Student: The target is the DNA mimic protein DMP19 C-terminal domain-containing protein from Gammaproteobacteria.

Target sequence: MSEIVESAFEEALEKLGLNGMDALSEQDKVVASIFALEAEVNNGGFDQFYYNSAGDLAYYVPQALRIIGAPKTAEITEKANSIFGENGPSRDHVLRSKQLQCLGDQYDEFLGELDDQFYEYPHDLYALLEQYLVKQS

Starting minibinder: MSLEARRKRFRAFLAQIRKKLKRKYGRSRRAAREDRYASDSPRQLLSQLGRKILFSKARPPQTAEELIRVARRHTSDPEELAVLIDIIRSVE

Predicted starting complex, target first:
């Protein structure tokens, strides 16, 4: 992993753990939300992303992706987030778990299709994230 | 071929492997929940390797054999390596 991206990610995670989500700068939220998206969706799809605590950052992911210049991926994540309605996925893990329980399995095929679209990686997220961080420094 | 084209081909190769892993683990909320806390899950190991390759300025591997050679340099843990080799070969 590039030193700039790895360092930024470790810093964002440390701040999140010590001070909570509201203490994160824009750069911290961009890095943390994109890593959370990438790690969770690649591991178990959007369903896993929303079920895990990393999904607390799911609300920010479309904005983060647009900030680094990945609008096609942002659109995918907006569609996935839309299963939660107008307000999107809750930042609160407990409430979001209840939202998912209420939705049941009705969106499984829909989310599976979005997983497949995400796996095509229409943007080079790794390059875009590095470029964003270089511009911030 | 440009580095950008090689990186795109490599991302497609990773996507192929991920689709096979997705079918193997299924989409069950219970099964997915258990995998969420496994830091050494097959998908997580593949993601770590792919991320390292794509943040490198070197030309990315284009075949399963090339990716396995990178995996051997990536980790000294024989259990992690065996998992990586198995999942990479799943698309051969």
């Amino acid at each position: 992993m590039s030193e700039i991206v790895e360092s930024a990610f470790e810093e964002a995670l440390e701040k999140l753990g010590l001070n909570g989500m509201d203490a994160l700068s824009e750069q911290d939220k961009v890095v943390a939300s994109i890593f959370a998206l990438e790690a969770e969706v690649n591991n178990g799809g959007f369903d896993q992303f929303y079920y895990n605590s990393a999904g607390d950052l799911a609300y920010y992911v479309p904005q983060a992706l647009r900030i680094i210049g990945a609008p096609k991926t942002a659109e995918i994540t907006e569609k996935a987030n839309s299963i939660f309605g107008e307000n999107g996925p809750s930042r609160d893990h407990v409430l979001r778990s209840k939202q998912l329980q209420c939705l049941g399995d009705q969106y499984d095929e829909f989310l599976g299709e979005l997983d497949d679209q995400f796996y095509e990686y229409p943007h080079d997220l790794y390059a875009l994230l590095e470029q964003y961080l270089v511009k911030q420094s | 071929m440009s580095l950008e084209a090689r990186r795109k081909r490599f991302r497609a190769f990773l996507a192929q492997i991920r689709k096979k892993l997705k079918r193997k683990y299924g989409r069950s909320r219970r099964a997915a929940r258990e995998d969420r806390y496994a830091s050494d899950s097959p998908r997580q190991l593949l993601s770590q390797l792919g991320r390292k390759i794509l943040f490198s300025k070197a030309r990315p591997p284009q075949t399963a054999e090339e990716l396995i050679r990178v995996a051997r340099r990536h980790t000294s843990d024989p259990e992690e390596l065996a998992v990586l080799i198995d999942i990479i070969r799943s698309v051969e």

Tutor: Every structure and outcome here is computed, so the rankings reflect predictions, not measured affinities.

Student: What does Q44→E + L54→K + F55→Y do to the binder?

Tutor: It ranks worse than the start. On binder helix 2, L54 and F55 lie against target Y126, with F55 also meeting S2 and V5, while Q44 grazes target N43. Added polarity may suit that largely hydrophobic patch poorly, but the variant cannot be placed reliably.

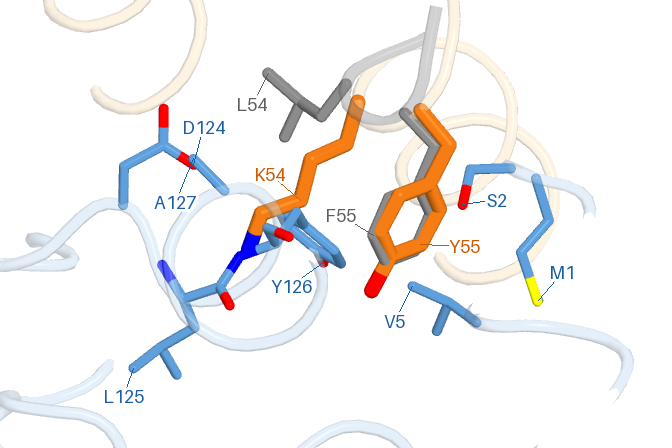
F55→Y and L54→K overlaid on the earlier pose near target V5 and Y126, with old side chains gray, new ones orange and target residues blue. Here and below, any dashes link polar atoms that lie close in one sampled model; the text goes by what most predictions agree on, which may be fewer bonds.

Student: What about R7→K + Q44→N?

Tutor: Predicted affinity falls. R7, on binder helix 1, forms a salt bridge with target D124. Lysine keeps the charge but lacks arginine's forked hydrogen-bonding group. That might matter, although the new pose is uncertain and Q44 changes too.

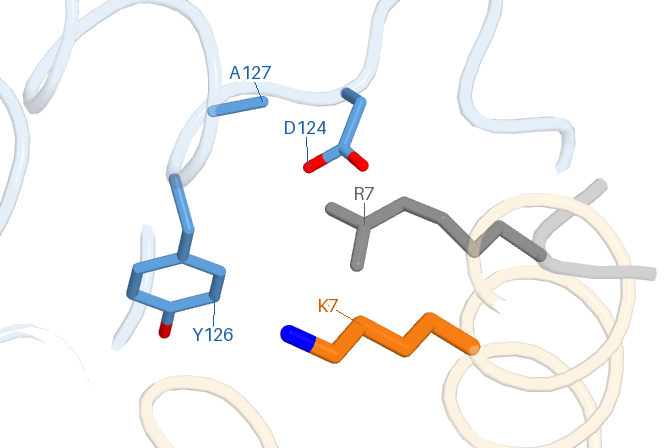
R7→K beside target D124, Y126 and A127.

Student: And R18→V + R33→M + R36→Q?

Tutor: The calculation disfavors it. Binder R18 contacts target N42 and Y119, R33 rests on target Y51, and loop residue R36 pairs with target D47. No dependable pose emerges, but removing three positive charges plausibly hurts against such an acidic target.

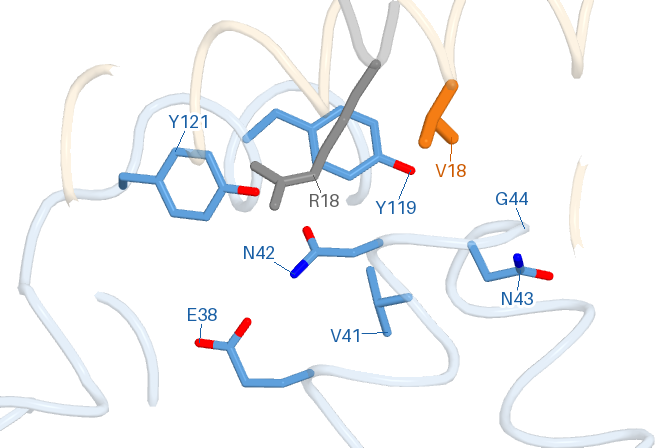
R18→V near target N42, Y119 and Y121.

Student: How does A15→K + K19→R + F55→L fare?

Tutor: It is predicted to bind more weakly. Originally, binder A15 sits against target Y119, K19 pairs with target E120, and F55 covers target V5 and Y126. Crowding at 15 or losing the ring at 55 could be responsible, but the new contacts are unresolved.

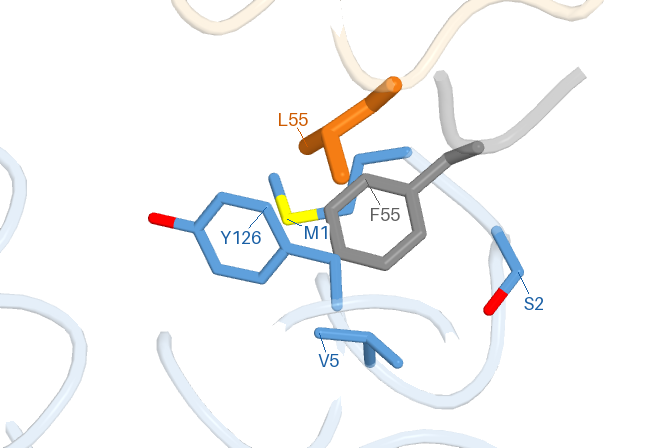
F55→L near target S2, V5 and Y126.

Student: What happens with K22→Y + R27→H + Q44→Y?

Tutor: This ranks worse. Binder K22 forms salt bridges with target D115 and D116 and a hydrogen bond to the G112 backbone, whereas R27 and Q44 make little or no contact. Tyrosine cannot replace those salt bridges, a possible explanation in the absence of a trustworthy pose.

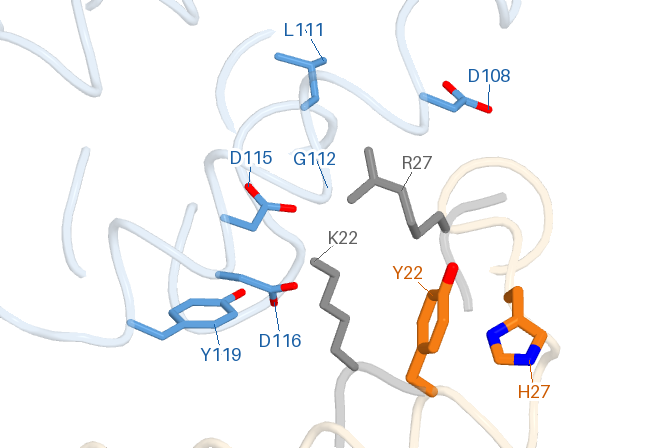
K22→Y and R27→H with target G112, D115 and D116.

Student: And R7→N + R18→Q + R29→S?

Tutor: Predicted binding is weaker, so the start remains the incumbent. These helix 1 arginines meet target D124, N42, Y119 and Y51. Shorter, neutral replacements probably sacrifice both reach and attraction, though where they settle is unclear.

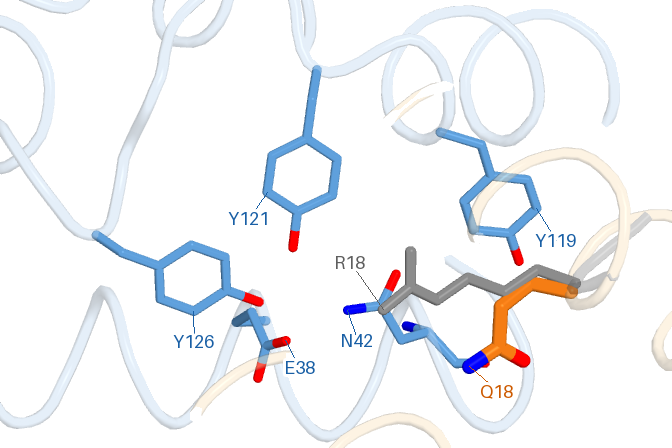
R18→Q overlaid on the earlier pose near target N42 and Y119.

Student: What does R11→Y + L54→M give?

Tutor: It ranks far better and becomes the incumbent. Binder R11 lies against target Y121 and forms a salt bridge with D124. Y11 keeps both neighbors, hydrogen-bonds to D124 and also reaches target Y126, which M54 touches just as leucine does. Elsewhere, binder Q44 gains a backbone hydrogen bond to target N43, and K22 loses its bridge to target D115. An aromatic ring with a hydroxyl seems suited to this mix of tyrosines and an acid, though M54 may share the credit.

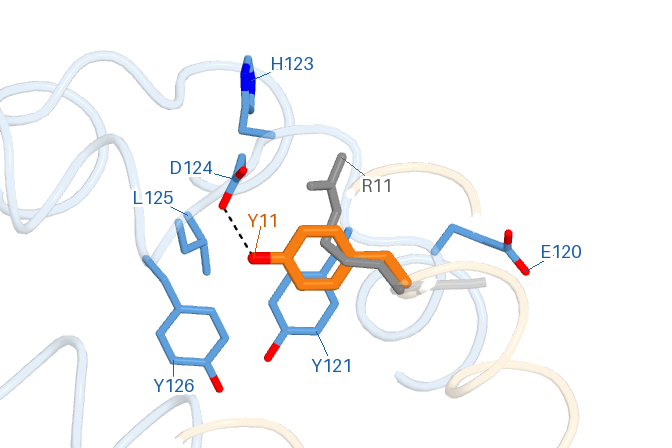
R11→Y among target Y121, D124 and Y126.

Student: From there, what about R18→Q + R30→Y?

Tutor: Predicted affinity falls sharply. Binder R18 lies along target N42 and Y119, while R30 has no stable partner. That points tentatively to position 18, but this variant yields no reliable arrangement to inspect.

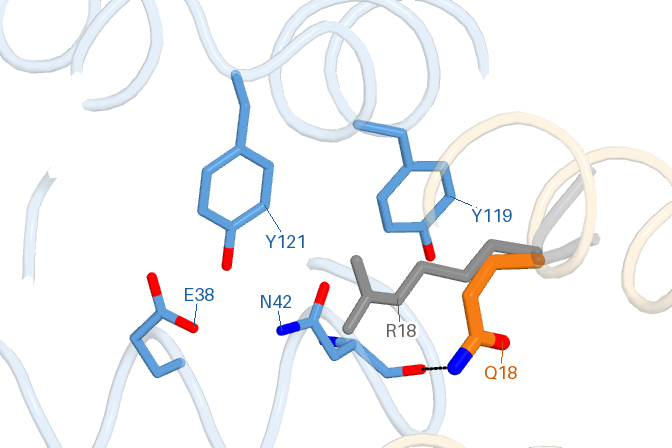
R18→Q beside target E38, N42 and Y119.

Student: And Y11→R + R27→G + Q44→R?

Tutor: The calculation strongly disfavors it. Binder R11 regains its salt bridge with target D124 but lacks tyrosine's contact with Y126. G27 gives up a faint contact with target D47. Binder positions 41 and 44 lose hydrogen bonds to target N43, and R51 leaves target Y126. Aromatic packing at 11 may be worth more than charge, although that substitution is not isolated.

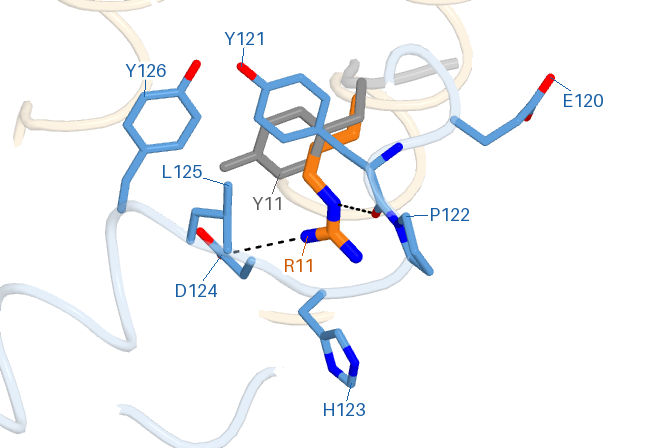
Y11→R among target Y121, D124 and Y126.

Student: How about Q44→R + G50→M?

Tutor: Predicted affinity rises, and both substitutions carry forward. On binder helix 2, M50 reaches target Y121 where glycine makes no lasting contact, and F55 adds target E6. R44 only brushes target N43, binder S41 loses its hydrogen bond there, and Y11 and R51 lose contact with target Y126. Filling the space beside Y121 may outweigh those losses.

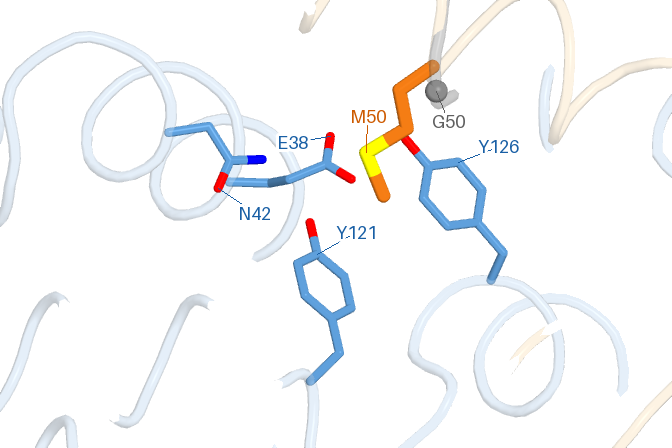
G50→M near target E38, N42 and Y121.

Student: What comes of R7→N + Y11→R + R27→T?

Tutor: It ranks far worse. In the incumbent, binder R7 and Y11 both engage target D124, and R27 now forms salt bridges with target D47 and D108. The variant's placement is uncertain, but restoring R11 again accompanies a large drop, consistent with a preference for tyrosine.

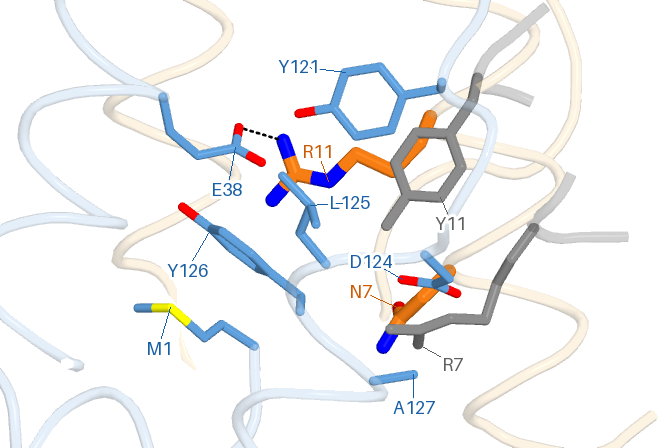
Y11→R and R7→N near target Y121, D124 and Y126.

Student: And R36→N + R51→V?

Tutor: Predicted binding is much weaker. Binder R36 now only skims target Q48 and N52, whereas R51 pairs with target E38 and hydrogen-bonds to the F35 backbone. Valine's side chain can do neither, making 51 the likelier cause, though no convincing pose confirms it.

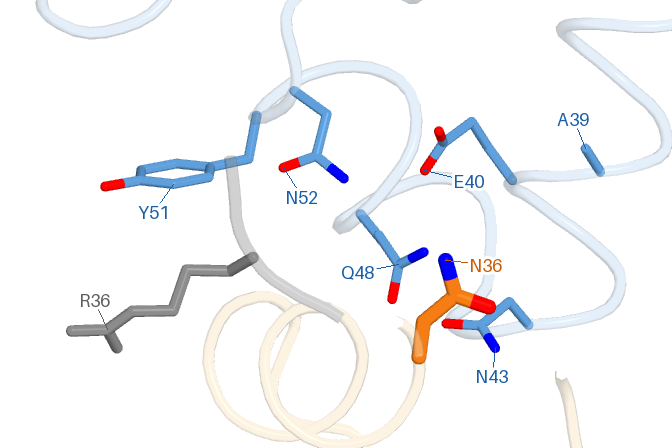
R36→N overlaid on the earlier pose near target Q48 and N52.

Student: What about R27→K + A31→W?

Tutor: The ranking is essentially unchanged, so the incumbent stays. Binder K27 keeps the salt bridge to target D108 and still touches D47, but without that second bridge. W31 meets target Q101, whereas alanine grazes target Y51. These helix 1 changes may offset each other or simply matter little.

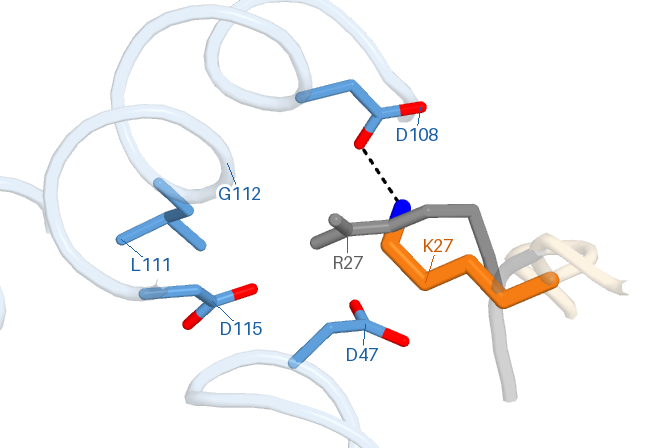
R27→K beside target D47 and D108.

Student: How does R18→W + F55→V do?

Tutor: It is predicted to bind more weakly. Binder W18 retains arginine's contacts with target N42 and Y119, without the charge. V55 keeps target E6 and Y126 but loses V5, F35 and the backbone hydrogen bond to S2. Binder R51 regains target Y126, apparently too little to offset the reduced packing or lost charge.

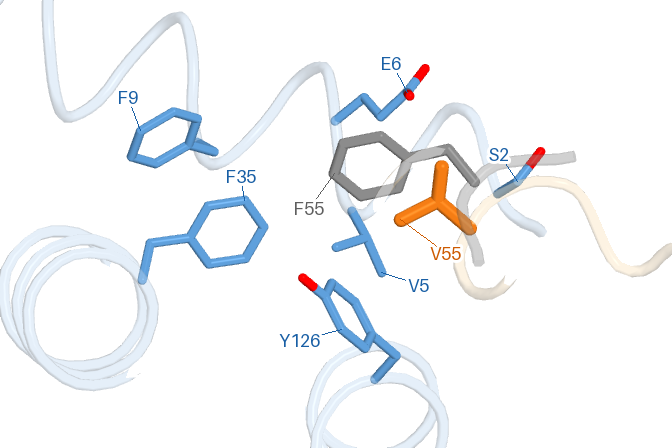
F55→V among target V5, E6, F35 and Y126.

Student: And A15→I + R30→V?

Tutor: Predicted affinity falls steeply. Binder A15 fits against target Y119 and E120, while R30 in this incumbent pairs with target D47 and D108 and hydrogen-bonds to the G104 backbone. Branched isoleucine may crowd a tight spot, and valine cannot form salt bridges. With the new geometry unresolved, either could be responsible.

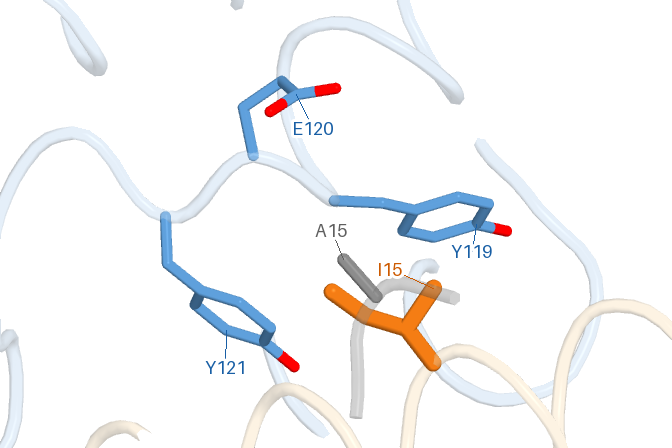
A15→I beside target Y119, E120 and Y121.

Student: What does A38→S + M50→Q + K57→G do?

Tutor: The calculation favors it, making it the incumbent. Binder Q50 hydrogen-bonds to target Y121 in place of methionine's packing, and F55 additionally reaches target F9. In the binder's loops, position 38 still lacks a stable partner, and G57 just grazes target S2 where lysine has no lasting contact. An amide may suit the polar surroundings of Y121, though altered loop flexibility could also contribute.

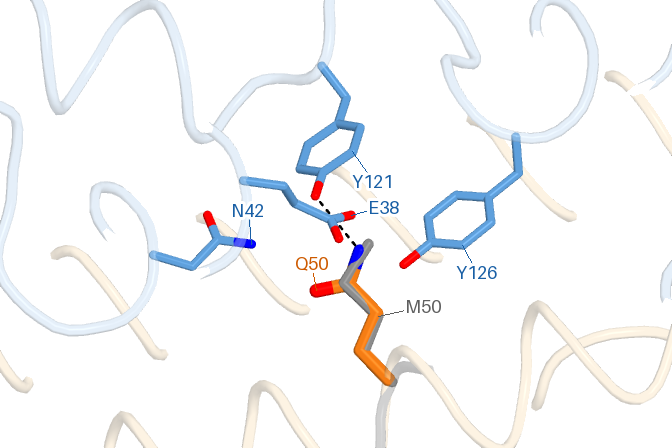
M50→Q near target E38, N42 and Y121.

Student: Which design is best overall?

Tutor: This one, which ranks far better than the start and carries R11→Y + A38→S + Q44→R + G50→Q + L54→M + K57→G.

Final sequence: MSLEARRKRFYAFLAQIRKKLKRKYGRSRRAAREDRYSSDSPRRLLSQLQRKIMFSGARPPQTAEELIRVARRHTSDPEELAVLIDIIRSVE

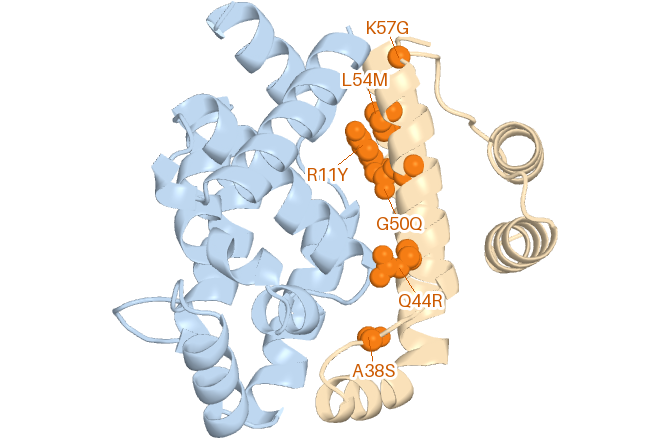
The final complex, with the target pale blue, the binder pale orange and side chains that differ from the start as orange spheres.

Student: So what does this target want from a binder?

Tutor: The predictions favor aromatic packing surrounded by well-placed positive charges, although every variant combines substitutions, so individual preferences are inferred.

On binder helix 1, they favor tyrosine at 11 against target Y121 and D124, small alanine at 15 against Y119, and arginine at 18 along N42 and Y119. Binder R7, K19 and K22 supply charges for target D124, E120 and D116, respectively.

On helix 2, they favor glutamine at 50 reaching target Y121, arginine at 51 for target E38, and a hydrophobic residue such as methionine at 54 on target Y126. Phenylalanine at 55 covers the target patch of V5, F9, F35 and Y126.

The calculations argue against stripping interface arginines and lysines, enlarging position 15, or making 55 smaller or more polar. Charge is not preferred everywhere, however: both variants that return arginine to 11 rank far worse.